An exposed isoleucine, set on a strand among charged side chains, lay at the centre of this binding site. The target was an archaeal threonyl/alanyl tRNA synthetase SAD domain-containing protein.

Target sequence: MKPNEGRLQTGEHILAKILENKIINCKVRIAKFFSDYGEVEFLTTYDLRKIPLEDLNFEINKIVKSNLNVNIQIFNKMEIKDFEKLRVNKELEKIRIVSIGDFDSRPCGDPHINKTLEIGNFYVEKIKRVGNNRYRITFRVE

Starting minibinder sequence: NMTFREMYRQYRHKLYDQYGEEMAPAFDRLVDGIEAIGVDNFDKMSEEEQMAALKKLAQGLFNDEQIDGILFIFEAIIHKYLRQQQ

Predicted starting complex, target first:
């Protein structure tokens, strides 16, 4: 695991949840993670470039500073209510769920930190339109 | 650990949902090309080199409107495969 991967992964989940709460039909497409930054793509009909970065980063920082517990649980697919609604490969028998307090729960197979305060300084650097209804957000940790 | 092809199978629904399952032969050719290079060799490349290699493998498979989005997904899958080996 790279030294900042948990910070980036958990921060990306917070970012994704904030946008999904604000914007109907906004969903994560996929993310790439590097040493100190990442890129996540969203599919949405809303122009994400209209969101002021300062406001978005303020909302992210609020969740970070709430110091929520990050919990990881593995469920058999038969244990999951509404399994068909999850955005996963439906052939999986076991689903790893990452929960950030009561704020967010989603499938994820990647490393996370234990508490959101451990994310430290995480911020969205830019939002770019990269195709029809497709946006790429660059995020970074310091 | 998963093989690269197994990892691709975990994520290919994202390609099918966005671009159509009829494009599966083109995706499979790109997978074949990545495996022929050796997926572990991508770890020795810079991001720029990885994308250049993917673009070369993808020549003639996709149109200009599709290629960026498809290669972003493939690079993400490669990165996930490589991270599992650390």
């Amino acid at each position: 695991m790279k030294p900042n991967e948990g910070r980036l992964q958990t921060g990306e989940h917070i970012l994704a949840k904030i946008l999904e709460n604000k914007i109907i039909n906004c969903k994560v497409r996929i993310a790439k993670f590097f040493s100190d930054y990442g890129e996540v793509e969203f599919l949405t009909t809303y122009d994400l470039r209209k969101i002021p970065l300062e406001d978005l980063n303020f909302e992210i920082n609020k969740i970070v500073k709430s110091n929520l517990n990050v919990n990881i649980q593995i469920f058999n697919k038969m244990e999951i209510k509404d399994f068909e609604k999850l955005r996963v490969n439906k052939e999986l028998e076991k689903i790893r769920i990452v929960s950030i307090g009561d704020f967010d729960s989603r499938p994820c197979g990647d490393p996370h930190i234990n508490k959101t305060l451990e994310i430290g300084n995480f911020y969205v650097e830019k939002i770019k339109r990269v195709g029809n209804n497709r946006y790429r957000i660059t995020f970074r940790v310091e | 650990n998963m093989t690269f092809r197994e990892m691709y199978r975990q994520y290919r629904h994202k390609l099918y949902d966005q671009y159509g399952e009829e494009m599966a032969p083109a995706f499979d050719r790109l997978v074949d090309g990545i495996e022929a290079i050796g997926v572990d060799n991508f770890d020795k490349m810079s991001e720029e080199e990885q994308m250049a290699a993917l673009k070369k493998l993808a020549q003639g498979l996709f149109n200009d409107e599709q290629i960026d989005g498809i290669l972003f997904i493939f690079e993400a899958i490669i990165h996930k495969y490589l991270r599992q080996q650390q």

All structures and binding outcomes here were predicted, with no measurements behind them.

The binder's first and fifth helices met over that isoleucine, Ile30, and its neighbour Arg29. Helix 1 also reached the target loop around Val88, while helix 5 ran from target Arg134 and Arg136 past Lys32 to Glu5 and Asp110. Each edit was made to the best binder so far, called the reference.

## Trial 1: Y19D

Binder Tyr19, in helix 1, hydrogen-bonded to target Arg29 before Y19D shortened it. The variant ranked level with the reference and was not kept. Asp19 found no lasting partner and binder Gln18 lost its hydrogen bond to Arg29, but new salt bridges from binder Asp17 to target Lys27 and Arg87 may have compensated.

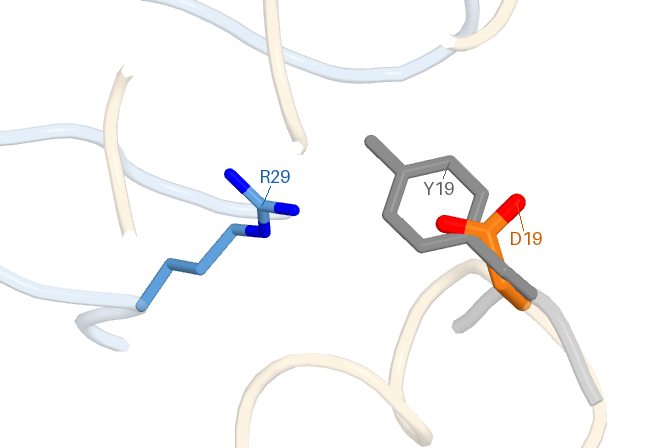
Y19D beside target Arg29, with the old side chain gray, the new one orange and the target blue. Dashes in these pictures mark polar contacts in a single prediction; the text follows the consensus of the predictions, so the two can differ.

## Trial 2: E75W

E75W replaced a helix 5 glutamate that lay against target Lys32 and formed a salt bridge with it. Computed binding went down sharply. The variant could not be placed reliably, so crowding by the bulky indole was only a possible explanation.

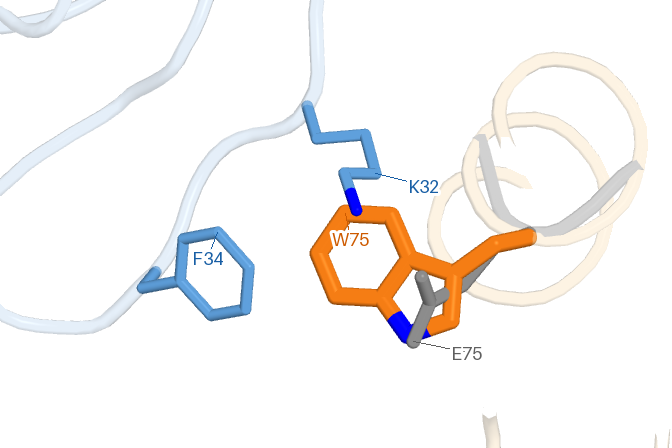
E75W laid onto the reference pose, with target Lys32 and Phe34.

## Trial 3: K80Y

Further along helix 5, K80Y removed a lysine that paired with target Asp110. The predicted effect was strongly negative. Tyr80 rested on target Ile30 and hydrogen-bonded to the Ala31 backbone, while binder Phe72 and Glu75 lost some packing. The new contacts apparently could not make up for the missing salt bridge and the disturbance along the helix.

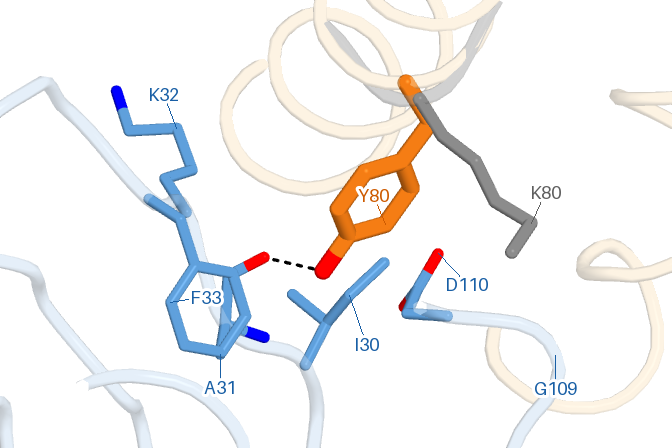
K80Y with target Ile30, Ala31 and Asp110 among the surrounding residues.

## Trial 4: E65D

Binder Glu65, in helix 5, had no persistent contact with the target, and E65D shortened it by one methylene. This design ranked higher and became the reference. Asp65 had no persistent partner either, so the contacts did not explain the gain.

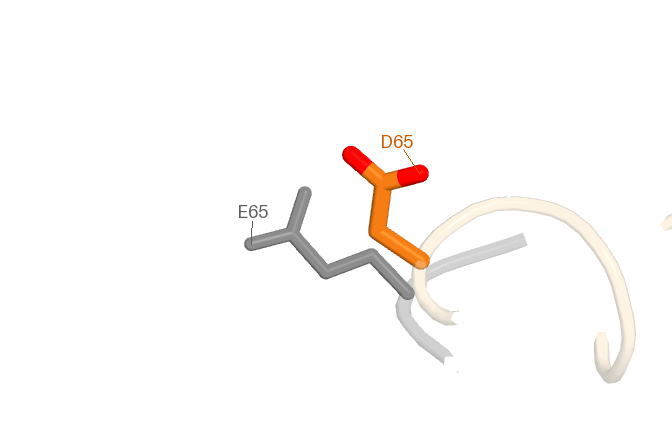
E65D, with no target residue close enough to draw.

## Trial 5: E75V

E75V put a small hydrophobic residue in place of the binder glutamate paired with target Lys32. Computed binding held steady, and Glu75 stayed. Valine still touched Lys32, while binder Lys80 gained contact with target Ile30 and binder Arg83 lost its bridge to target Asp110. The charge at position 75 seemed dispensable, pointing to bulk as tryptophan's problem.

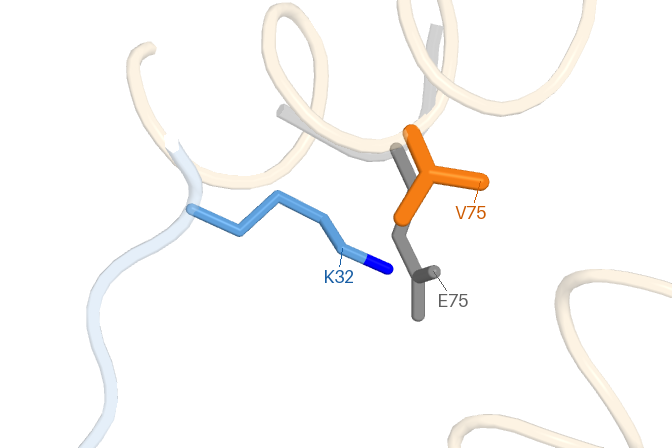
E75V next to target Lys32.

## Trial 6: K14F

In helix 1, Lys14 hydrogen-bonded to the backbone of target Arg29, touched Ile30 and sat near the like charge of Arg87. The predicted effect of K14F was neutral, leaving the reference unchanged. Phe14 lay against target Arg29 and Ile30, so added packing and relief of repulsion may have balanced the lost hydrogen bond.

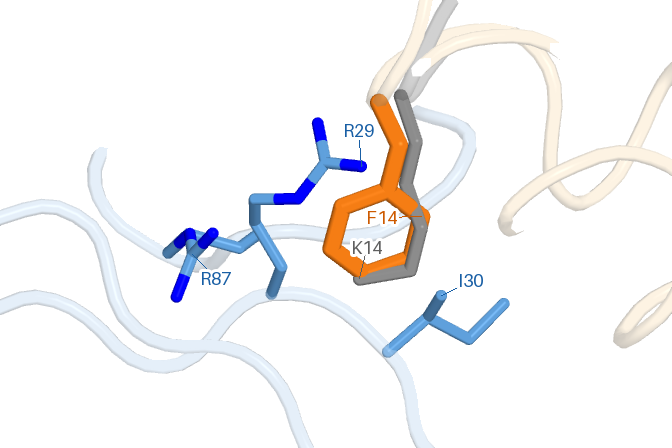
K14F with target Arg29, Ile30 and Arg87.

## Trial 7: H13E

H13E replaced a helix 1 histidine that hydrogen-bonded to the backbone of target Arg87 and leaned on Val88 and Asn89. The variant ranked far lower. Glu13 had no stable hold on the loop, although binder Tyr11 gained contact with target Ile30. A carboxylate offers neither a flat ring nor a hydrogen-bond donor, which probably mattered here.

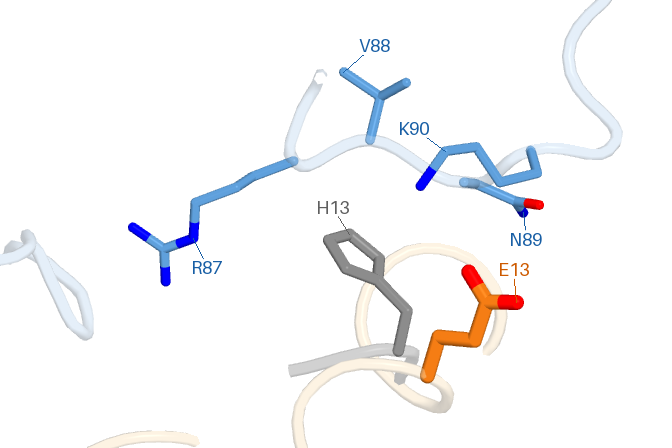
H13E beside the target loop from Arg87 to Lys90.

## Trial 8: H13Y

H13Y exchanged the same histidine, with its contacts to target Arg87, Val88 and Asn89, for tyrosine. Computed binding went up, and the edit joined E65D in the reference. Tyr13 preserved the backbone hydrogen bond and existing packing while also lying against Arg87. Its larger ring plausibly covered the loop more fully.

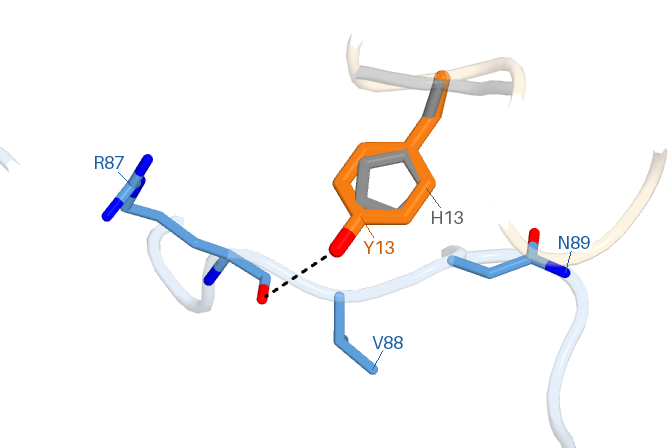
H13Y with target Arg87, Val88 and Asn89.

## Trial 9: Q10L

A turn away in helix 1, Gln10 only grazed target Asn89 and Leu92. Q10L left the ranking much as it was and was set aside. Leu10 packed against Leu92 and its backbone hydrogen-bonded to Asn89, but binder Tyr13 lost its packing with target Arg87, perhaps cancelling the benefit.

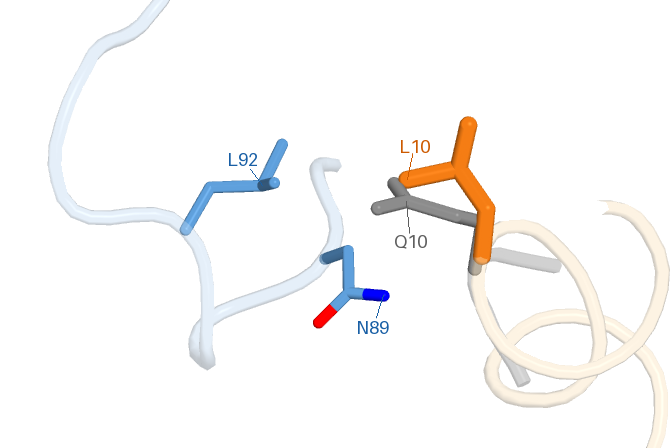
Q10L near target Asn89 and Leu92.

## Trial 10: F72L

F72L replaced the helix 5 ring that spanned target Ile30, Lys32, Glu39, Glu41 and Arg136. The predicted effect was large and negative. No dependable bound arrangement emerged, leaving no contacts to interpret. Branched leucine may have fitted poorly where a flat ring had lain.

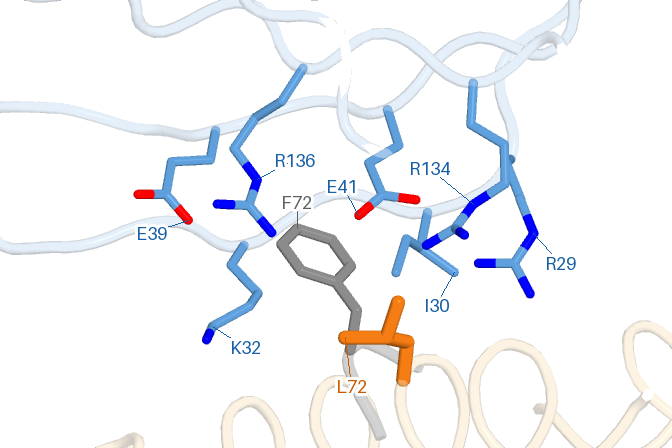
F72L with nearby target residues, including Ile30, Lys32, Glu39, Glu41 and Arg136.

## Trial 11: R9S

Binder Arg9, in helix 1, merely brushed target Asn89. With R9S, computed binding hardly moved, and arginine was retained. Serine touched Asn89 just as lightly, suggesting a peripheral position. Elsewhere, binder Asp65 gained a backbone hydrogen bond to target Arg134, while binder Gln18, Glu47 and Glu75 lost packing.

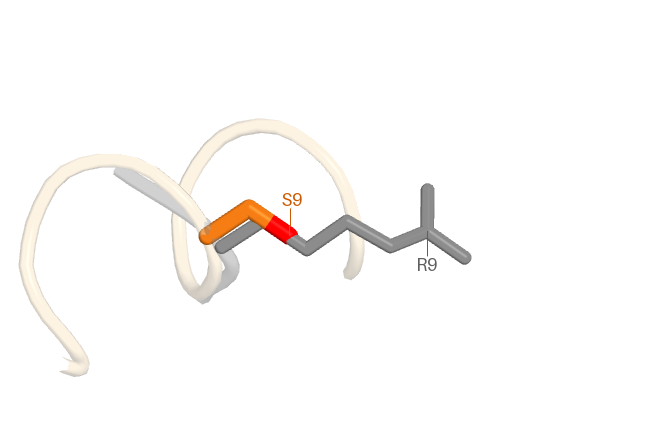
R9S, with no target residue near enough to show.

## Trial 12: Y13Q

Y13Q substituted a flexible amide for the binder ring lying on target Arg87, Val88 and Asn89. This design ranked much lower than the reference. Gln13 made no lasting target contact, despite new contacts from binder Tyr11 and Glu47. Because glutamine can donate hydrogen bonds, the result suggested that a donor was insufficient without a ring to seat it.

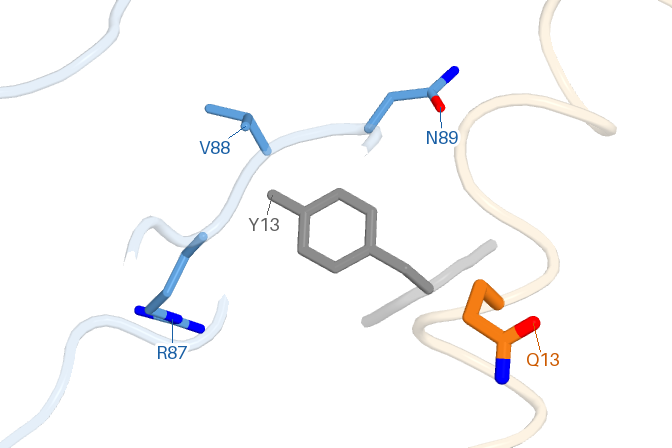
Y13Q beside target Arg87, Val88 and Asn89.

## Trial 13: F72D

F72D introduced a negative charge where binder Phe72 covered target Ile30 and its charged neighbours. The predicted effect was negligible, and Phe72 remained. Asp72 formed salt bridges with target Arg134 and Arg136 despite nearby Glu41, while binder Asp68 lost its bridge to Arg134. Binder His79 also gained contacts with target Lys32 and the Phe33 backbone. These gains may have offset the lost ring.

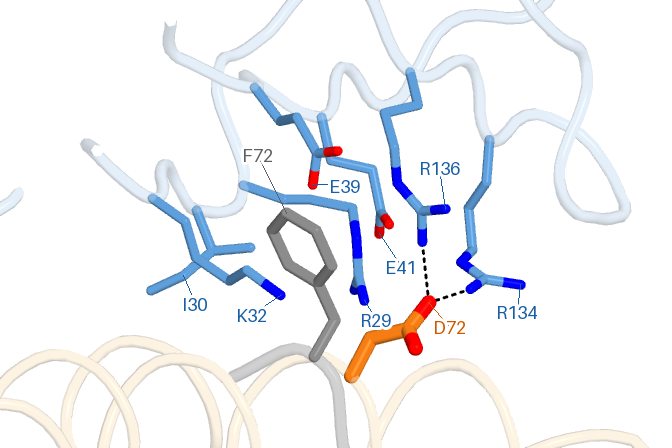
F72D among target residues including Ile30, Glu41, Arg134 and Arg136.

## Trial 14: R9Q

R9Q removed the charge from the binder arginine that skimmed target Asn89. The variant ranked alongside the reference and was not adopted. Gln9 stayed at the fringe, and shifts elsewhere resembled those with serine, though binder Glu75 now lost its salt bridge to target Lys32. Position 9 again appeared to contribute little.

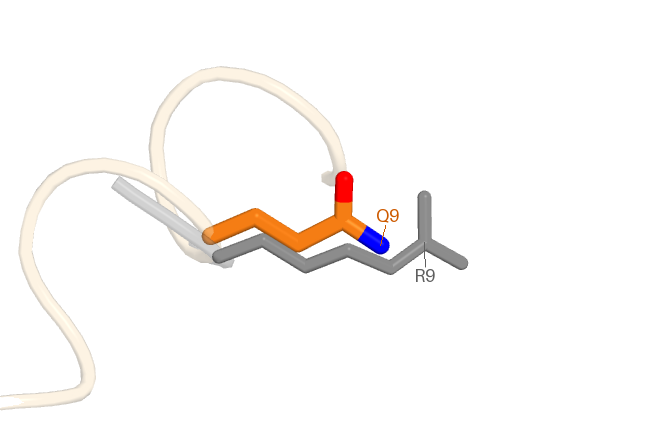
R9Q, with no target residue within drawing distance.

## Trial 15: Q10N

Q10N shortened the binder glutamine that lightly touched target Asn89 and Leu92. The predicted effect was positive, and the edit was carried forward. Asn10 hydrogen-bonded to Asn89, and binder Lys80 gained packing against target Ile30. The shorter side chain probably placed its amide at a more suitable distance from the loop.

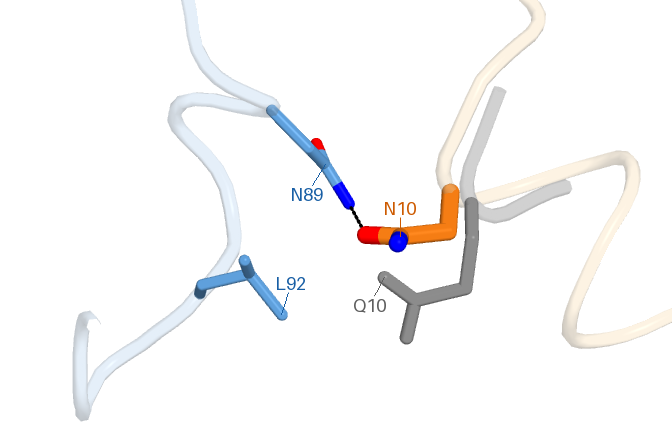
Q10N with target Asn89 and Leu92.

## Trial 16: Y13H

With Asn10 in place, Y13H restored histidine where binder Tyr13 bonded to the target Arg87 backbone and covered the loop. Computed binding was about the same, so tyrosine stayed. His13 touched only target Val88. The contacts did not explain the tie, though tyrosine's earlier advantage may have depended on the residue at position 10.

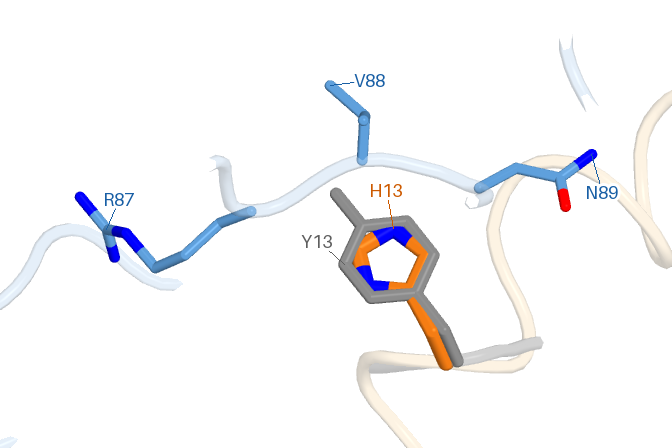
Y13H next to target Arg87, Val88 and Asn89.

## Trial 17: D68P

Binder Asp68 formed salt bridges with target Arg134 and Arg136 but sat close to the negative Glu41. D68P ranked no differently to speak of and was not kept. Proline only grazed Arg134, and several other helix 5 contacts disappeared. Reduced repulsion and new contacts from binder His79 to target Lys32 and Phe33 may have evened the balance.

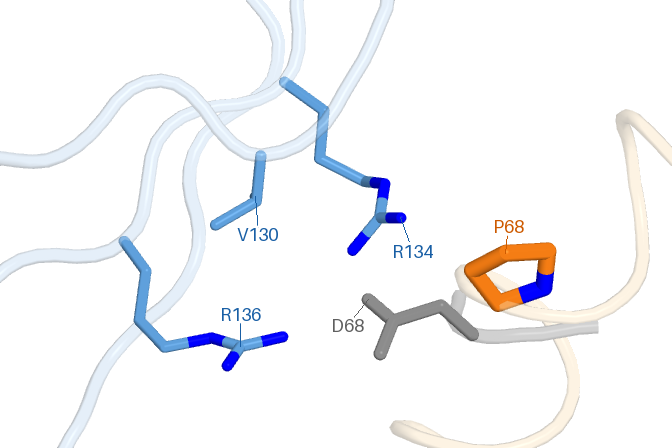
D68P with target Val130, Arg134 and Arg136.

## Trial 18: F72A

F72A cut the binder ring over target Ile30 and the adjoining strands down to a methyl group. Computed binding was essentially unchanged, and the reference stood. Ala72 made only glancing contacts, while binder His79 engaged target Lys32 and Phe33, as it had with F72D. Short residues may have allowed a compensating adjustment that leucine did not, since loss of the ring alone could not explain all three results.

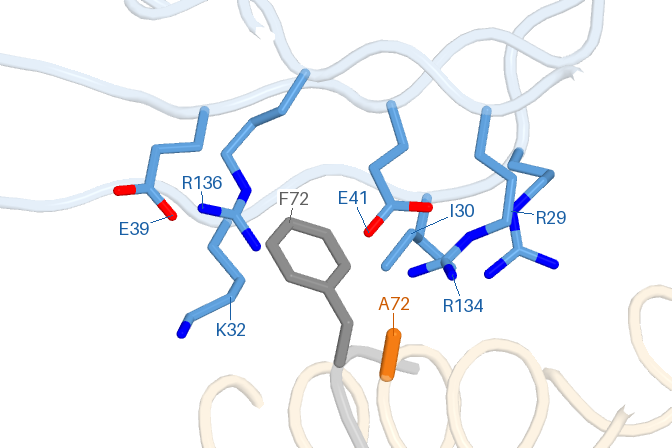
F72A among target residues including Arg29, Ile30, Glu41 and Arg134.

## The final design and the site's preferences

The best design combined E65D, H13Y and Q10N. It ranked far higher than the start, with a confidently predicted interface.

Final sequence: NMTFREMYRNYRYKLYDQYGEEMAPAFDRLVDGIEAIGVDNFDKMSEEEQMAALKKLAQGLFNDDQIDGILFIFEAIIHKYLRQQQ

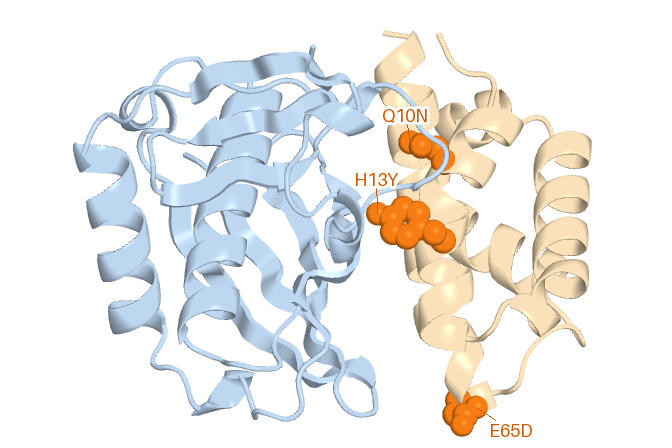
The final complex, with the target pale blue, the binder pale orange and the side chains changed by Q10N, H13Y and E65D as orange spheres.

On helix 1, the predictions favored an aromatic residue with a hydrogen-bond donor at position 13, facing target Arg87, Val88 and Asn89. Tyrosine matched or exceeded histidine, whereas glutamate and glutamine were costly. They also favored a short amide at position 10 to meet target Asn89. Binder Lys14, Gln18, Gly69, Ile73 and Ala76 covered target Arg29 and Ile30, though of these only Lys14 was edited, and it tolerated phenylalanine.

On helix 5, the predictions favored lysine over tyrosine at position 80, which joined binder Arg83 in pairing with target Asp110. Aspartate was preferred at 65 for no evident reason. Position 75 accepted glutamate or valine, and position 72 accepted phenylalanine, aspartate or alanine, leaving tryptophan at 75 and leucine at 72 as the choices to avoid. The salt bridges at 68 and 75 could each be given up with little predicted cost, so a well-connected residue was not always an essential one.